A lysine juts from a helix in the middle of this site, and the starting antibody Fv met it with a tryptophan, an isoleucine and a glutamate. The target is a thermonuclease family protein from Alphaproteobacteria, possibly just one domain of it. All structures and binding outcomes here are computational predictions, and none comes from an assay.

Target sequence: MTCIVDGDTFWLDGQKVRVADINTPEISRPRCALEKAKGDKATARMMQLLNQGPFELARNGRDEDRHGRKLRIVMRGGQSLGDTLIQEGLAEPWIGRRKNWC

Starting Fv: VH: QVQLVQSGSELKKPGASVKVSCKASEYTFTDFIMNWVKQAPGQGFEWMGWIFADSGKPTYAQGFTGRFVFSLDTSVSTAYLQISSLKAEDTATYYCANEGTLELEYWGQGTTVTVSS VL: DVVMTQTPPSLPVNPGEPASISCRSSQSLLFLGEYNLLHWYLQKPGQSPQLLIYKASNRASGVPDRFSGSGSGTDFTLKISWVEAEDVGVYFCSQSMSLPNTFGGGTKLEIK

Computed backbone of the complex, before any changes:
Amino acid sequence: MTCIVDGDTFWLDGQKVRVADINTPEISRPRCALEKAKGDKATARMMQLLNQGPFELARNGRDEDRHGRKLRIVMRGGQSLGDTLIQEGLAEPWIGRRKNWC
Amino acid sequence: QVQLVQSGSELKKPGASVKVSCKASEYTFTDFIMNWVKQAPGQGFEWMGWIFADSGKPTYAQGFTGRFVFSLDTSVSTAYLQISSLKAEDTATYYCANEGTLELEYWGQGTTVTVSS
Amino acid sequence: DVVMTQTPPSLPVNPGEPASISCRSSQSLLFLGEYNLLHWYLQKPGQSPQLLIYKASNRASGVPDRFSGSGSGTDFTLKISWVEAEDVGVYFCSQSMSLPNTFGGGTKLEIK
């Protein structure tokens, strides 16, 4: 059972998954109206992508972060769903910290 | 208050190109997601896509991925829709619509493009 | 694509009487269990569209309180508690939950 949290975080079968290759704008404490708008779109888009069919979770390094979230790249047919969000302007590559979306 | 002023209506022949402009009269341009919407004569609305004013990255609906190009000139707060290789089915009124914190709150007046032989 | 079905396609109403327009989506528009990404627009004759209701139930600025929106998930309603002559036009629902954004087919509201 898949439940979206935001554009780079979701629950899968009781486990919280952090999409390891991307960062998306914040939706719970946004710094500006644009960050909220983009974050909501990224959240809705990731949910749409996850619901379009089967996907695979791949490890790329560590299994979990310090908060116990599973670190995974979400793949479908050899393509990262995170890359789709990057192409659409809804995400940036993860560089170890949040981007300023304002 | 935001106002969107579009360029004037155009009569074109098949195979020509058109570039519709949409100028925001008050400066909040970088806070906007600019949407383009098509309304064919006597019909409803078809969302064509949007472009983020801050990054210039466009997203196109499936039917608008070929001959349609969204662009921006942020120095004059203007968005553009270019349609190349015009076909009769492109005859429509094209609207720009600003998406900020509310949905499409501000709409341009529309630009009617008529394609006829 | 999310299909948005509006009923009725045409709605003749006497002035001063209520009106009700239905919009149905082919999938849920409830975002994060919090609000619905369903919006209502009015296109008056010869004009560009104007936003009436956003997120199912919130009136846009300047919209009279005789307009109200309700519903959740897949079924939504726009109500006009009494119709005035200035309300004539075509009403559209739209969804912004799933790309591509889509519109309903419209409801033409007419006096008489």
């Amino acid at each position: 059972m898949t439940c979206i949290v935001d554009g780079d975080t979701f629950w899968l079968d009781g486990q919280k998954v952090r999409v390891a290759d991307i960062n998306t704008p914040e939706i719970s404490r946004p710094r500006c109206a644009l960050e909220k708008a983009k974050g909501d779109k990224a959240t809705a888009r990731m949910m749409q992508l996850l619901n379009q069919g089967p996907f695979e979770l791949a490890r790329n390094g560590r299994d979990e972060d310090r908060h116990g979230r599973k670190l995974r790249i979400v793949m479908r047919g050899g393509q990262s769903l995170g890359d789709t969000l990057i192409q659409e302007g809804l995400a940036e590559p993860w560089i170890g910290r949040r981007k300023n979306w304002c | 208050q935001v106002q969107l002023v579009q360029s004037g209506s155009e009569l074109k022949k098949p195979g020509a190109s058109v570039k519709v402009s949409c100028k925001a009269s008050e400066y909040t341009f970088t806070d906007f997601i600019m949407n383009w919407v098509k309304q064919a004569p006597g019909q409803g609305f078809e969302w064509m896509g949007w472009i983020f004013a801050d990054s210039g990255k466009p997203t196109y609906a499936q039917g608008f991925t070929g001959r349609f190009v969204f662009s921006l000139d942020t120095s004059v707060s203007t968005a553009y829709l270019q349609i190349s290789s015009l076909k009769a089915e492109d005859t429509a009124t094209y609207y720009c619509a600003n998406e900020g914190t509310l949905e499409l709150e501000y709409w341009g007046q529309g630009t009617t493009v008529t394609v006829s032989s | 694509d999310v299909v948005m079905t509006q009923t009725p396609p045409s709605l003749p109403v006497n002035p001063g009487e209520p009106a009700s327009i239905s919009c149905r989506s082919s999938q849920s528009l409830l975002f994060l269990g919090e609000y619905n990404l369903l919006h209502w627009y009015l296109q008056k004759p010869g004009q560009s569209p104007q936003l009436l209701i956003y997120k199912a139930s919130n009136r846009a600025s300047g919209v009279p309180d005789r307009f109200s929106g309700s519903g959740s998930g897949t079924d939504f309603t726009l109500k006009i508690s009494w119709v005035e002559a200035e309300d004539v036009g075509v009403y559209f629902c739209s969804q912004s939950m799933s790309l591509p954004n889509t519109f309903g087919g419209g409801t033409k509201l007419e006096i008489k």

Numbering runs sequentially along each chain, with no antibody scheme applied. That lysine is target Lys41, and heavy-chain and light-chain residues always belong to the binder.

The first variant changed heavy-chain Asp54 to Gly, light-chain Phe31 to Leu and light-chain Leu99 to Phe. Asp54 had formed a salt bridge with target Lys38, Phe31 had covered target Asp40, Thr43 and Ala44, and Leu99 had rested on target Arg45, its backbone hydrogen-bonded to target Gln48. For predicted binding, the combination was severely detrimental. No reliable pose emerged, perhaps because three separate footholds were disturbed together.

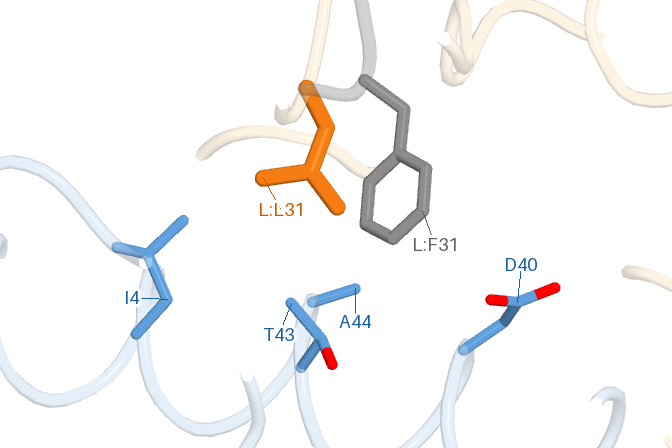
Light-chain Phe31 to Leu, with the old side chain gray, the new one orange, and target Ile4, Asp40, Thr43 and Ala44 blue. Here and below, any dashes link polar atoms that lie close in one sampled model; the text goes by what most predictions agree on, which may be fewer bonds.

Again from the starting design, light-chain Phe31 went to Arg and light-chain Leu32 to Trp. Leu32 had only grazed target Ile4, Val5, Ile27 and Thr43. Computed affinity decreased sharply. The Fv could not be placed with confidence; I suspect arginine was a poor replacement for a ring lying over small helix side chains, though the tryptophan's bulk may have contributed.

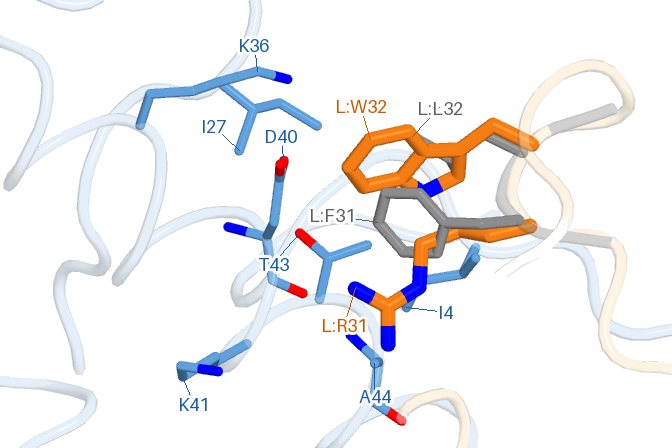
Light-chain Phe31 to Arg and Leu32 to Trp, overlaid on the earlier pose near target Ile4, Asp40, Thr43 and Ala44.

Next came heavy-chain Ile33 to Gln and Lys57 to Leu, with light-chain Phe31 to Ile and Leu32 to Val. Ile33 had leaned on target Lys41, while Lys57 had hydrogen-bonded to the backbone of target Ile86 and touched target Gly89. The predicted effect was much weaker binding. There was no dependable structure to inspect, but a leucine side chain cannot donate that hydrogen bond.

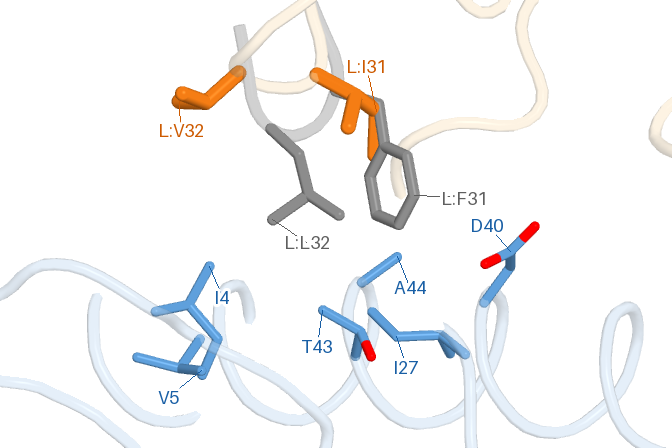
Light-chain Phe31 to Ile and Leu32 to Val, overlaid on the earlier pose near target Ile4, Val5, Thr43 and Ala44.

Heavy-chain Trp50 to Gly was combined with light-chain Leu32 to Gln, Tyr35 to Lys and Leu99 to Gln. Trp50 had flanked target Lys41, and Tyr35 had hydrogen-bonded to target Asp40. The model indicated a greatly weakened interface and settled on no clear pose. Removing an entire indole from beside the lysine was one plausible cause.

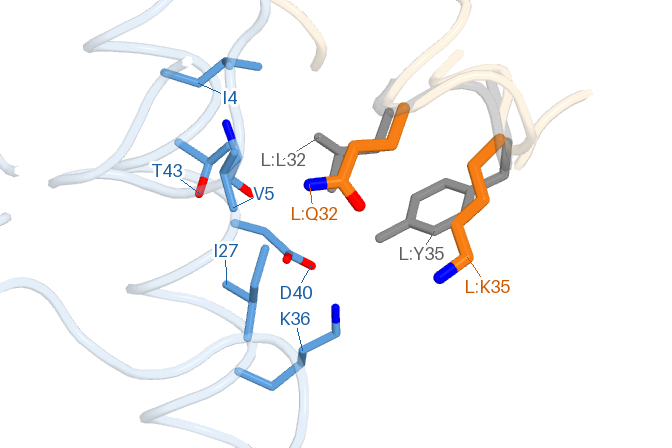
Light-chain Leu32 to Gln and Tyr35 to Lys, overlaid on the earlier pose near target Ile4, Ile27, Lys36 and Asp40.

In CDR-L3, light-chain Met97, which lay against target Met47, went to Leu, and light-chain Leu99, on target Arg45, went to Ile. With these in place, the binder was predicted to outperform the starting design. Both positions kept their partners, including the backbone bond to target Gln48, while light-chain Tyr35 lost its bond to target Asp40. The contacts did not explain the gain, although less flexible side chains may have helped. This became the current lead.

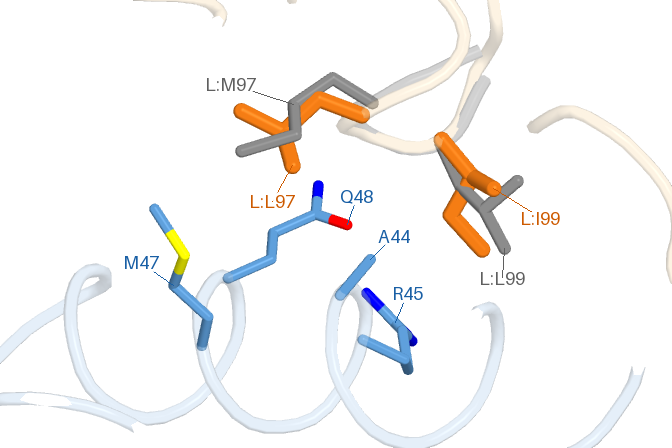
Light-chain Met97 to Leu and Leu99 to Ile beside target Ala44, Arg45, Met47 and Gln48.

On that background came heavy-chain Thr101 to Ser and Glu105 to Asp, with light-chain Ser98 to Asn. Neither heavy-chain residue had held a steady contact, and Ser98 had just brushed target Gln48. For computed binding, the set was beneficial. Ser101 now hydrogen-bonded to target Asp40 and Asn98 settled against Gln48, either of which could account for the improvement. Heavy-chain Glu99 also packed against target Lys41, while light-chain Phe31 lost its packing on Asp40. All three substitutions were carried forward.

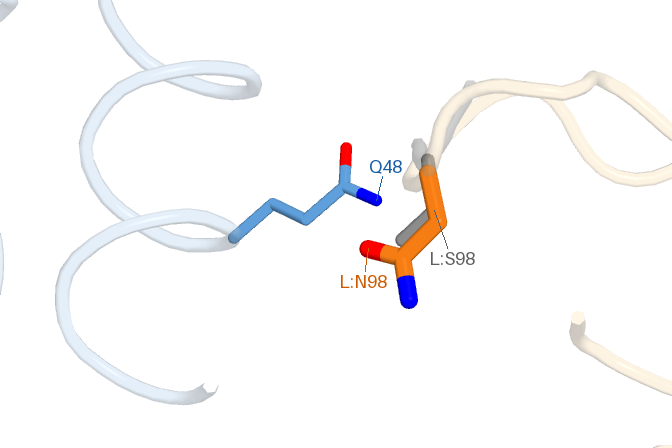
Light-chain Ser98 to Asn beside target Gln48.

Heavy-chain Ile33 then went to Phe, heavy-chain Leu102 to Ser and light-chain Phe31 to Pro. In the current lead, Ile33 touched target Leu34 and Lys41, Leu102 lay across target Asp40 and Lys41, and Phe31 covered target Thr43 and Ala44. Predicted affinity fell steeply. No trustworthy pose remained, probably because so much nonpolar packing along the helix had been reshaped.

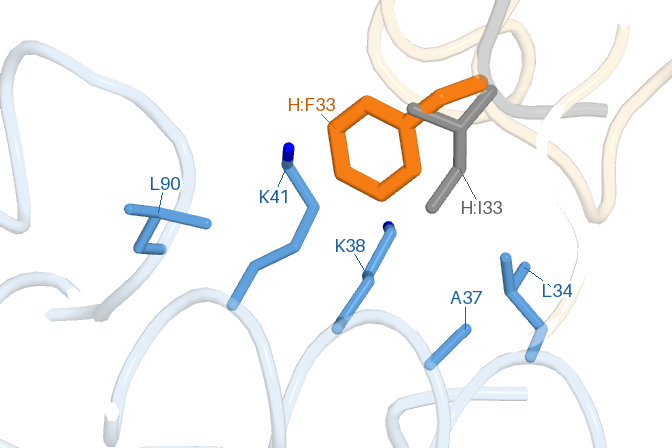
Heavy-chain Ile33 to Phe, overlaid on the earlier pose near target Leu34, Ala37, Lys38 and Lys41.

Another variant carried heavy-chain Met34 to Ile and Glu103 to Tyr, with light-chain Leu30 to Val and Ser96 to Gly. Leu30 had grazed target Met47, and the others had made no steady contact. The expected effect was stronger binding. None of the new side chains gained a contact, but heavy-chain Ser101 now packed against target Asp40 and heavy-chain Leu102 reached target Ala44, while heavy-chain Ile33 left target Lys41. I read this as an indirect adjustment of the loops. The variant became the current lead.

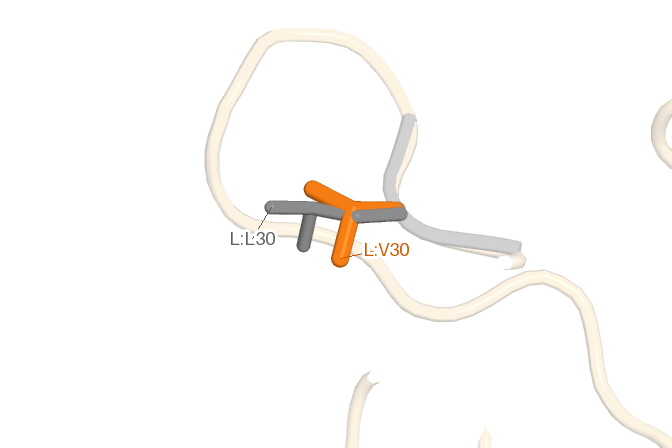
Light-chain Leu30 to Val, with no target residue near enough to draw.

Heavy-chain Asp54 to Thr and Leu102 to Met altered the salt-bridge partner of target Lys38 and the side chain spanning target Asp40, Lys41 and Ala44. In the model, this weakened the interface considerably. Thr54 offered Lys38 only a neutral hydrogen bond, Met102 missed Ala44, and heavy-chain Ser101 lost its hold on Asp40. Renewed packing of heavy-chain Ile33 on Lys41 apparently could not compensate.

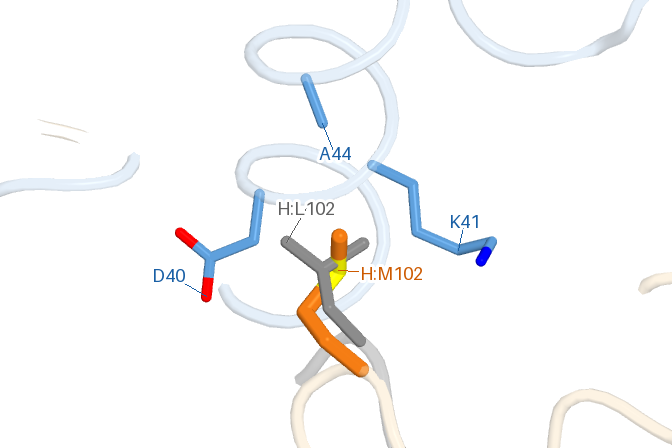
Heavy-chain Leu102 to Met beside target Asp40, Lys41 and Ala44.

Heavy-chain Asp31 to Ile and Trp50 to Met were tried with light-chain Leu97 to Met and Asn98 to Arg. On the target, Asp31 had skimmed Leu34, Trp50 had touched Lys41 and Leu90, Leu97 had met Met47, and Asn98 had met Gln48. This binder was predicted to underperform the current lead. Met50 kept Lys41 but not Leu90, Met97 made only glancing contacts, heavy-chain Lys57 lost its bond to the target backbone, and heavy-chain Ser101 packed less on target Asp40. Those losses seemingly outweighed new packing by heavy-chain Phe32 on target Ala33, Leu34 and Ala37.

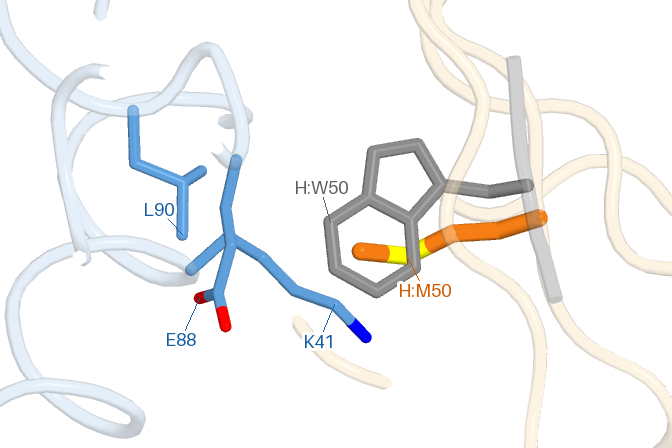
Heavy-chain Trp50 to Met beside target Lys41, Glu88 and Leu90.

Two reversions, heavy-chain Ser101 to Thr and light-chain Val30 to Leu, accompanied light-chain Phe31 to Leu. Ser101 had bonded to target Asp40, Val30 had brushed target Met47, and Phe31 had covered target Thr43 and Ala44. As far as modelled binding went, this was detrimental. Thr101 touched Asp40 without the hydrogen bond, a plausible cost. Leu31 shifted to Ala44 and Met47, and light-chain Leu32 moved onto target Ile4, Val5 and Thr43 without making up the difference.

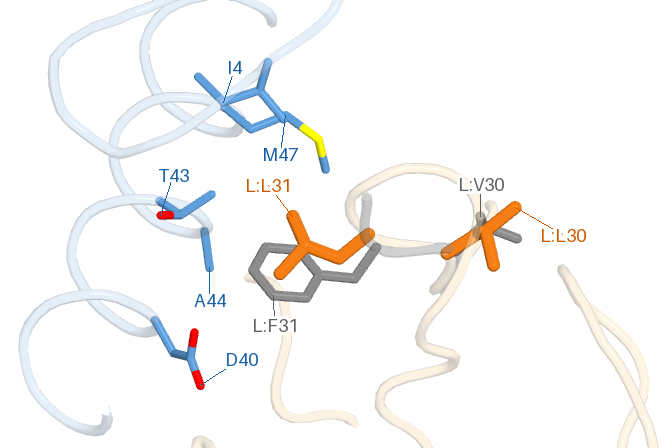
Light-chain Val30 to Leu and Phe31 to Leu near target Ile4, Thr43, Ala44 and Met47.

The next variant combined heavy-chain Thr59 to Tyr, Ser101 to Gly and Leu102 to Asp with light-chain Asn98 to Asp. Thr59 had scarcely reached target Glu88, Ser101 and Leu102 had gripped the helix around target Asp40, and Asn98 had rested on target Gln48. Computed affinity dropped markedly. Tyr59 packed against Glu88 and Asp98 kept Gln48, but both CDR-H3 positions disengaged. Glycine has no hydroxyl to offer, and a carboxylate at 102 was probably repelled by Asp40.

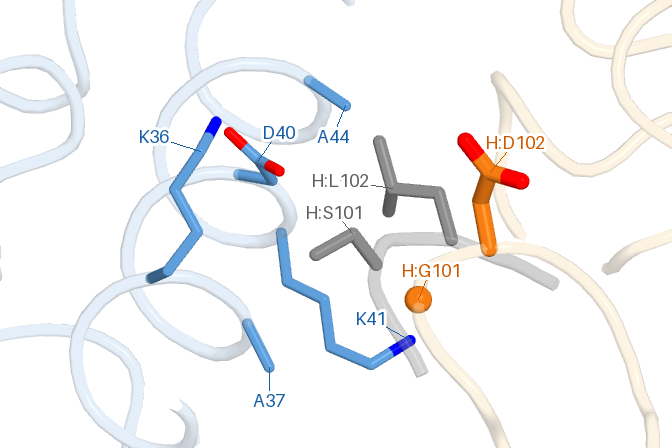
Heavy-chain Ser101 to Gly and Leu102 to Asp near target Ala37, Asp40, Lys41 and Ala44.

Heavy-chain Phe52 and light-chain Leu97 were each changed to Asn. Phe52 had sat against target Lys38, Gly89 and Leu90, and Leu97 against target Met47. Binding was expected to become far weaker. Asn52 gained a hydrogen bond to the backbone of target Glu88 but lost Leu90, and Asn97 only skimmed the helix. A new polar bond seemed poor payment for hydrophobic packing at two places.

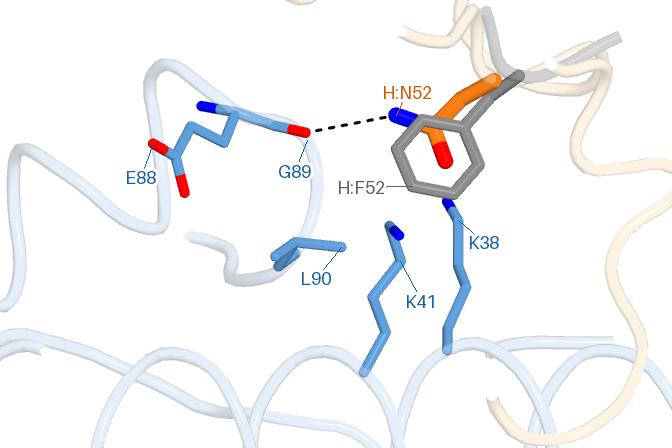
Heavy-chain Phe52 to Asn beside target Lys38, Glu88, Gly89 and Leu90.

Heavy-chain Trp50 to Lys and Asp54 to Gln replaced the ring against target Lys41 and Leu90 and the charge paired with target Lys38. The model showed a badly weakened interface, with no convincing pose. Adding a positive charge and removing a negative one opposite two lysines was likely unfavorable.

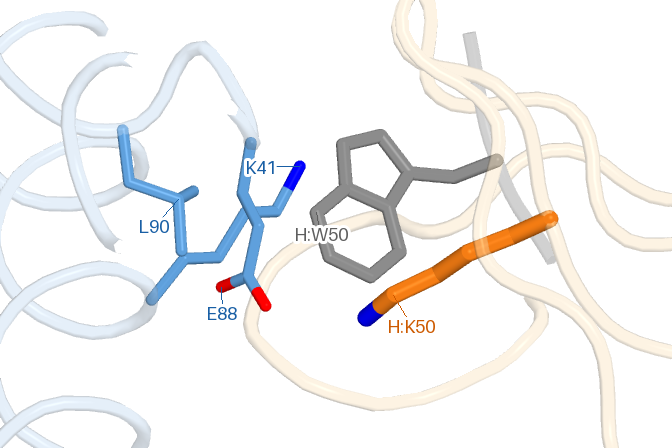
Heavy-chain Trp50 to Lys beside target Lys41, Glu88 and Leu90.

Heavy-chain Asp31 to Glu was paired with light-chain Val30 to Ile. The old residues had lightly touched target Leu34 and Met47, respectively. With these in place, the binder roughly matched the current lead in predicted binding. Both contacts stayed marginal, as one might expect of conservative substitutions at the rim, and neither change was kept.

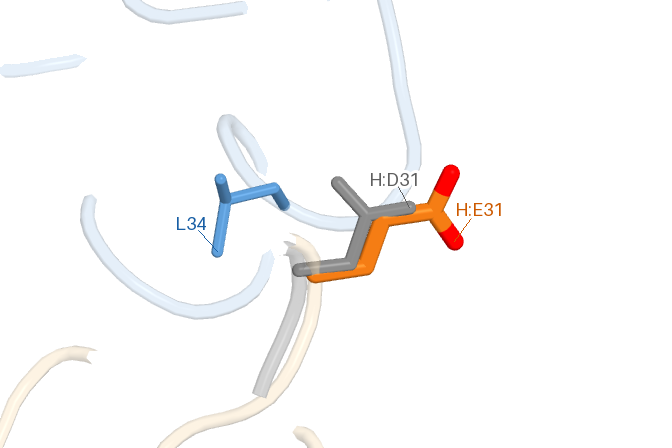
Heavy-chain Asp31 to Glu beside target Leu34.

Heavy-chain Asp31 then went to Val, together with heavy-chain Glu99 to Tyr. Glu99 had both packed against target Lys41 and formed a salt bridge with it. For predicted binding, the pair was highly detrimental. The complex had no well-defined pose, and since Asp31 had hardly touched the target, I suspect the loss of the lysine's countercharge.

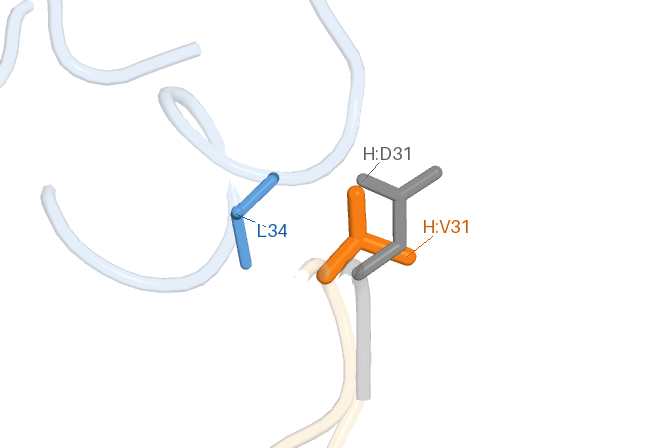
Heavy-chain Asp31 to Val, overlaid on the earlier pose near target Leu34.

Heavy-chain Lys57 to Glu came with light-chain Phe31 to Trp and Leu32 to Thr. Lys57 had bonded to the backbone of target Ile86 and lain along target Gln87 and Gly89; Phe31 had covered target Thr43 and Ala44, with Leu32 at the fringe. Modelled affinity decreased greatly. Trp31 kept the old ring's partners and Thr32 grazed only target Ile4, whereas Glu57 lost the hydrogen bond and most of the packing. The charge reversal was the likelier cause, since a carboxylate cannot donate to a backbone carbonyl.

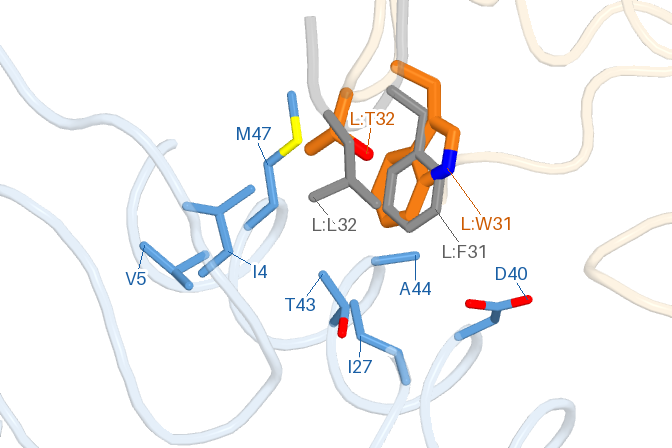
Light-chain Phe31 to Trp and Leu32 to Thr near target Ile4, Val5, Thr43 and Ala44.

Light-chain Phe31 to Ile and Ile99 to Leu changed the ring over target Thr43 and Ala44 and the side chain on target Arg45. The predicted effect was much weaker binding, and no reliable pose was found. Leu99 had been compatible with docking in the starting design, so suspicion fell mainly on the β-branched Ile31 standing in for a flat ring.

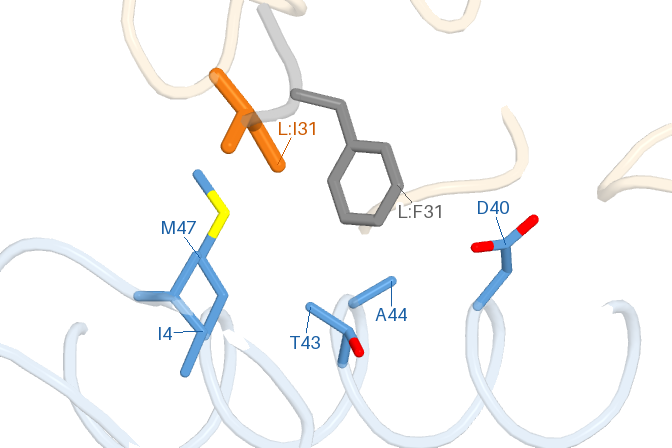
Light-chain Phe31 to Ile, overlaid on the earlier pose near target Asp40, Thr43, Ala44 and Met47.

The best design overall was therefore the eighth variant, which had a confidently modelled interface and far better predicted binding than the start. It carried heavy-chain Met34 to Ile, Thr101 to Ser, Glu103 to Tyr and Glu105 to Asp, with light-chain Leu30 to Val, Ser96 to Gly, Met97 to Leu, Ser98 to Asn and Leu99 to Ile.

Final Fv: VH: QVQLVQSGSELKKPGASVKVSCKASEYTFTDFIINWVKQAPGQGFEWMGWIFADSGKPTYAQGFTGRFVFSLDTSVSTAYLQISSLKAEDTATYYCANEGSLYLDYWGQGTTVTVSS VL: DVVMTQTPPSLPVNPGEPASISCRSSQSLVFLGEYNLLHWYLQKPGQSPQLLIYKASNRASGVPDRFSGSGSGTDFTLKISWVEAEDVGVYFCSQGLNIPNTFGGGTKLEIK

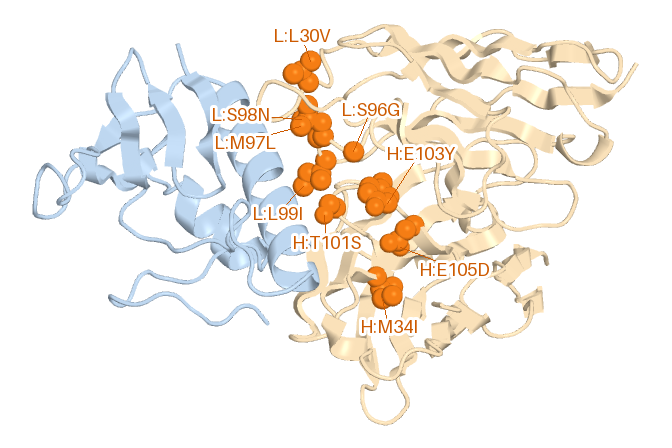
The whole final complex, with the target pale blue, the binder pale orange and side chains that differ from the start as orange spheres.

Because no substitution was tried alone, the preferences at individual positions remain inferences. The predictions favor a binder that answers the target's helix lysines with carboxylates, heavy-chain Glu99 for Lys41 and heavy-chain Asp54 for Lys38, and flanks them with aromatic rings, heavy-chain Trp50 and Phe52, that also reach target Leu90. They favor a small hydroxyl at heavy-chain 101 for target Asp40, a leucine at heavy-chain 102 across the helix, and a long hydrogen-bond donor, heavy-chain Lys57, for the backbone of target Ile86. Further along the helix, they favor light-chain Phe31 over target Thr43 and Ala44, aliphatic light-chain Leu97 and Ile99 against target Met47 and Arg45, and light-chain Asn98 beside target Gln48.

The predictions disfavor removing those carboxylates, placing like charges opposite target Lys41 or Asp40, and trading hydrophobic packing for small polar groups; every variant that replaced light-chain Phe31 also fared worse. The predicted gains came from mostly modest substitutions in and around the two CDR3 loops, with the salt bridges and aromatic anchors left in place.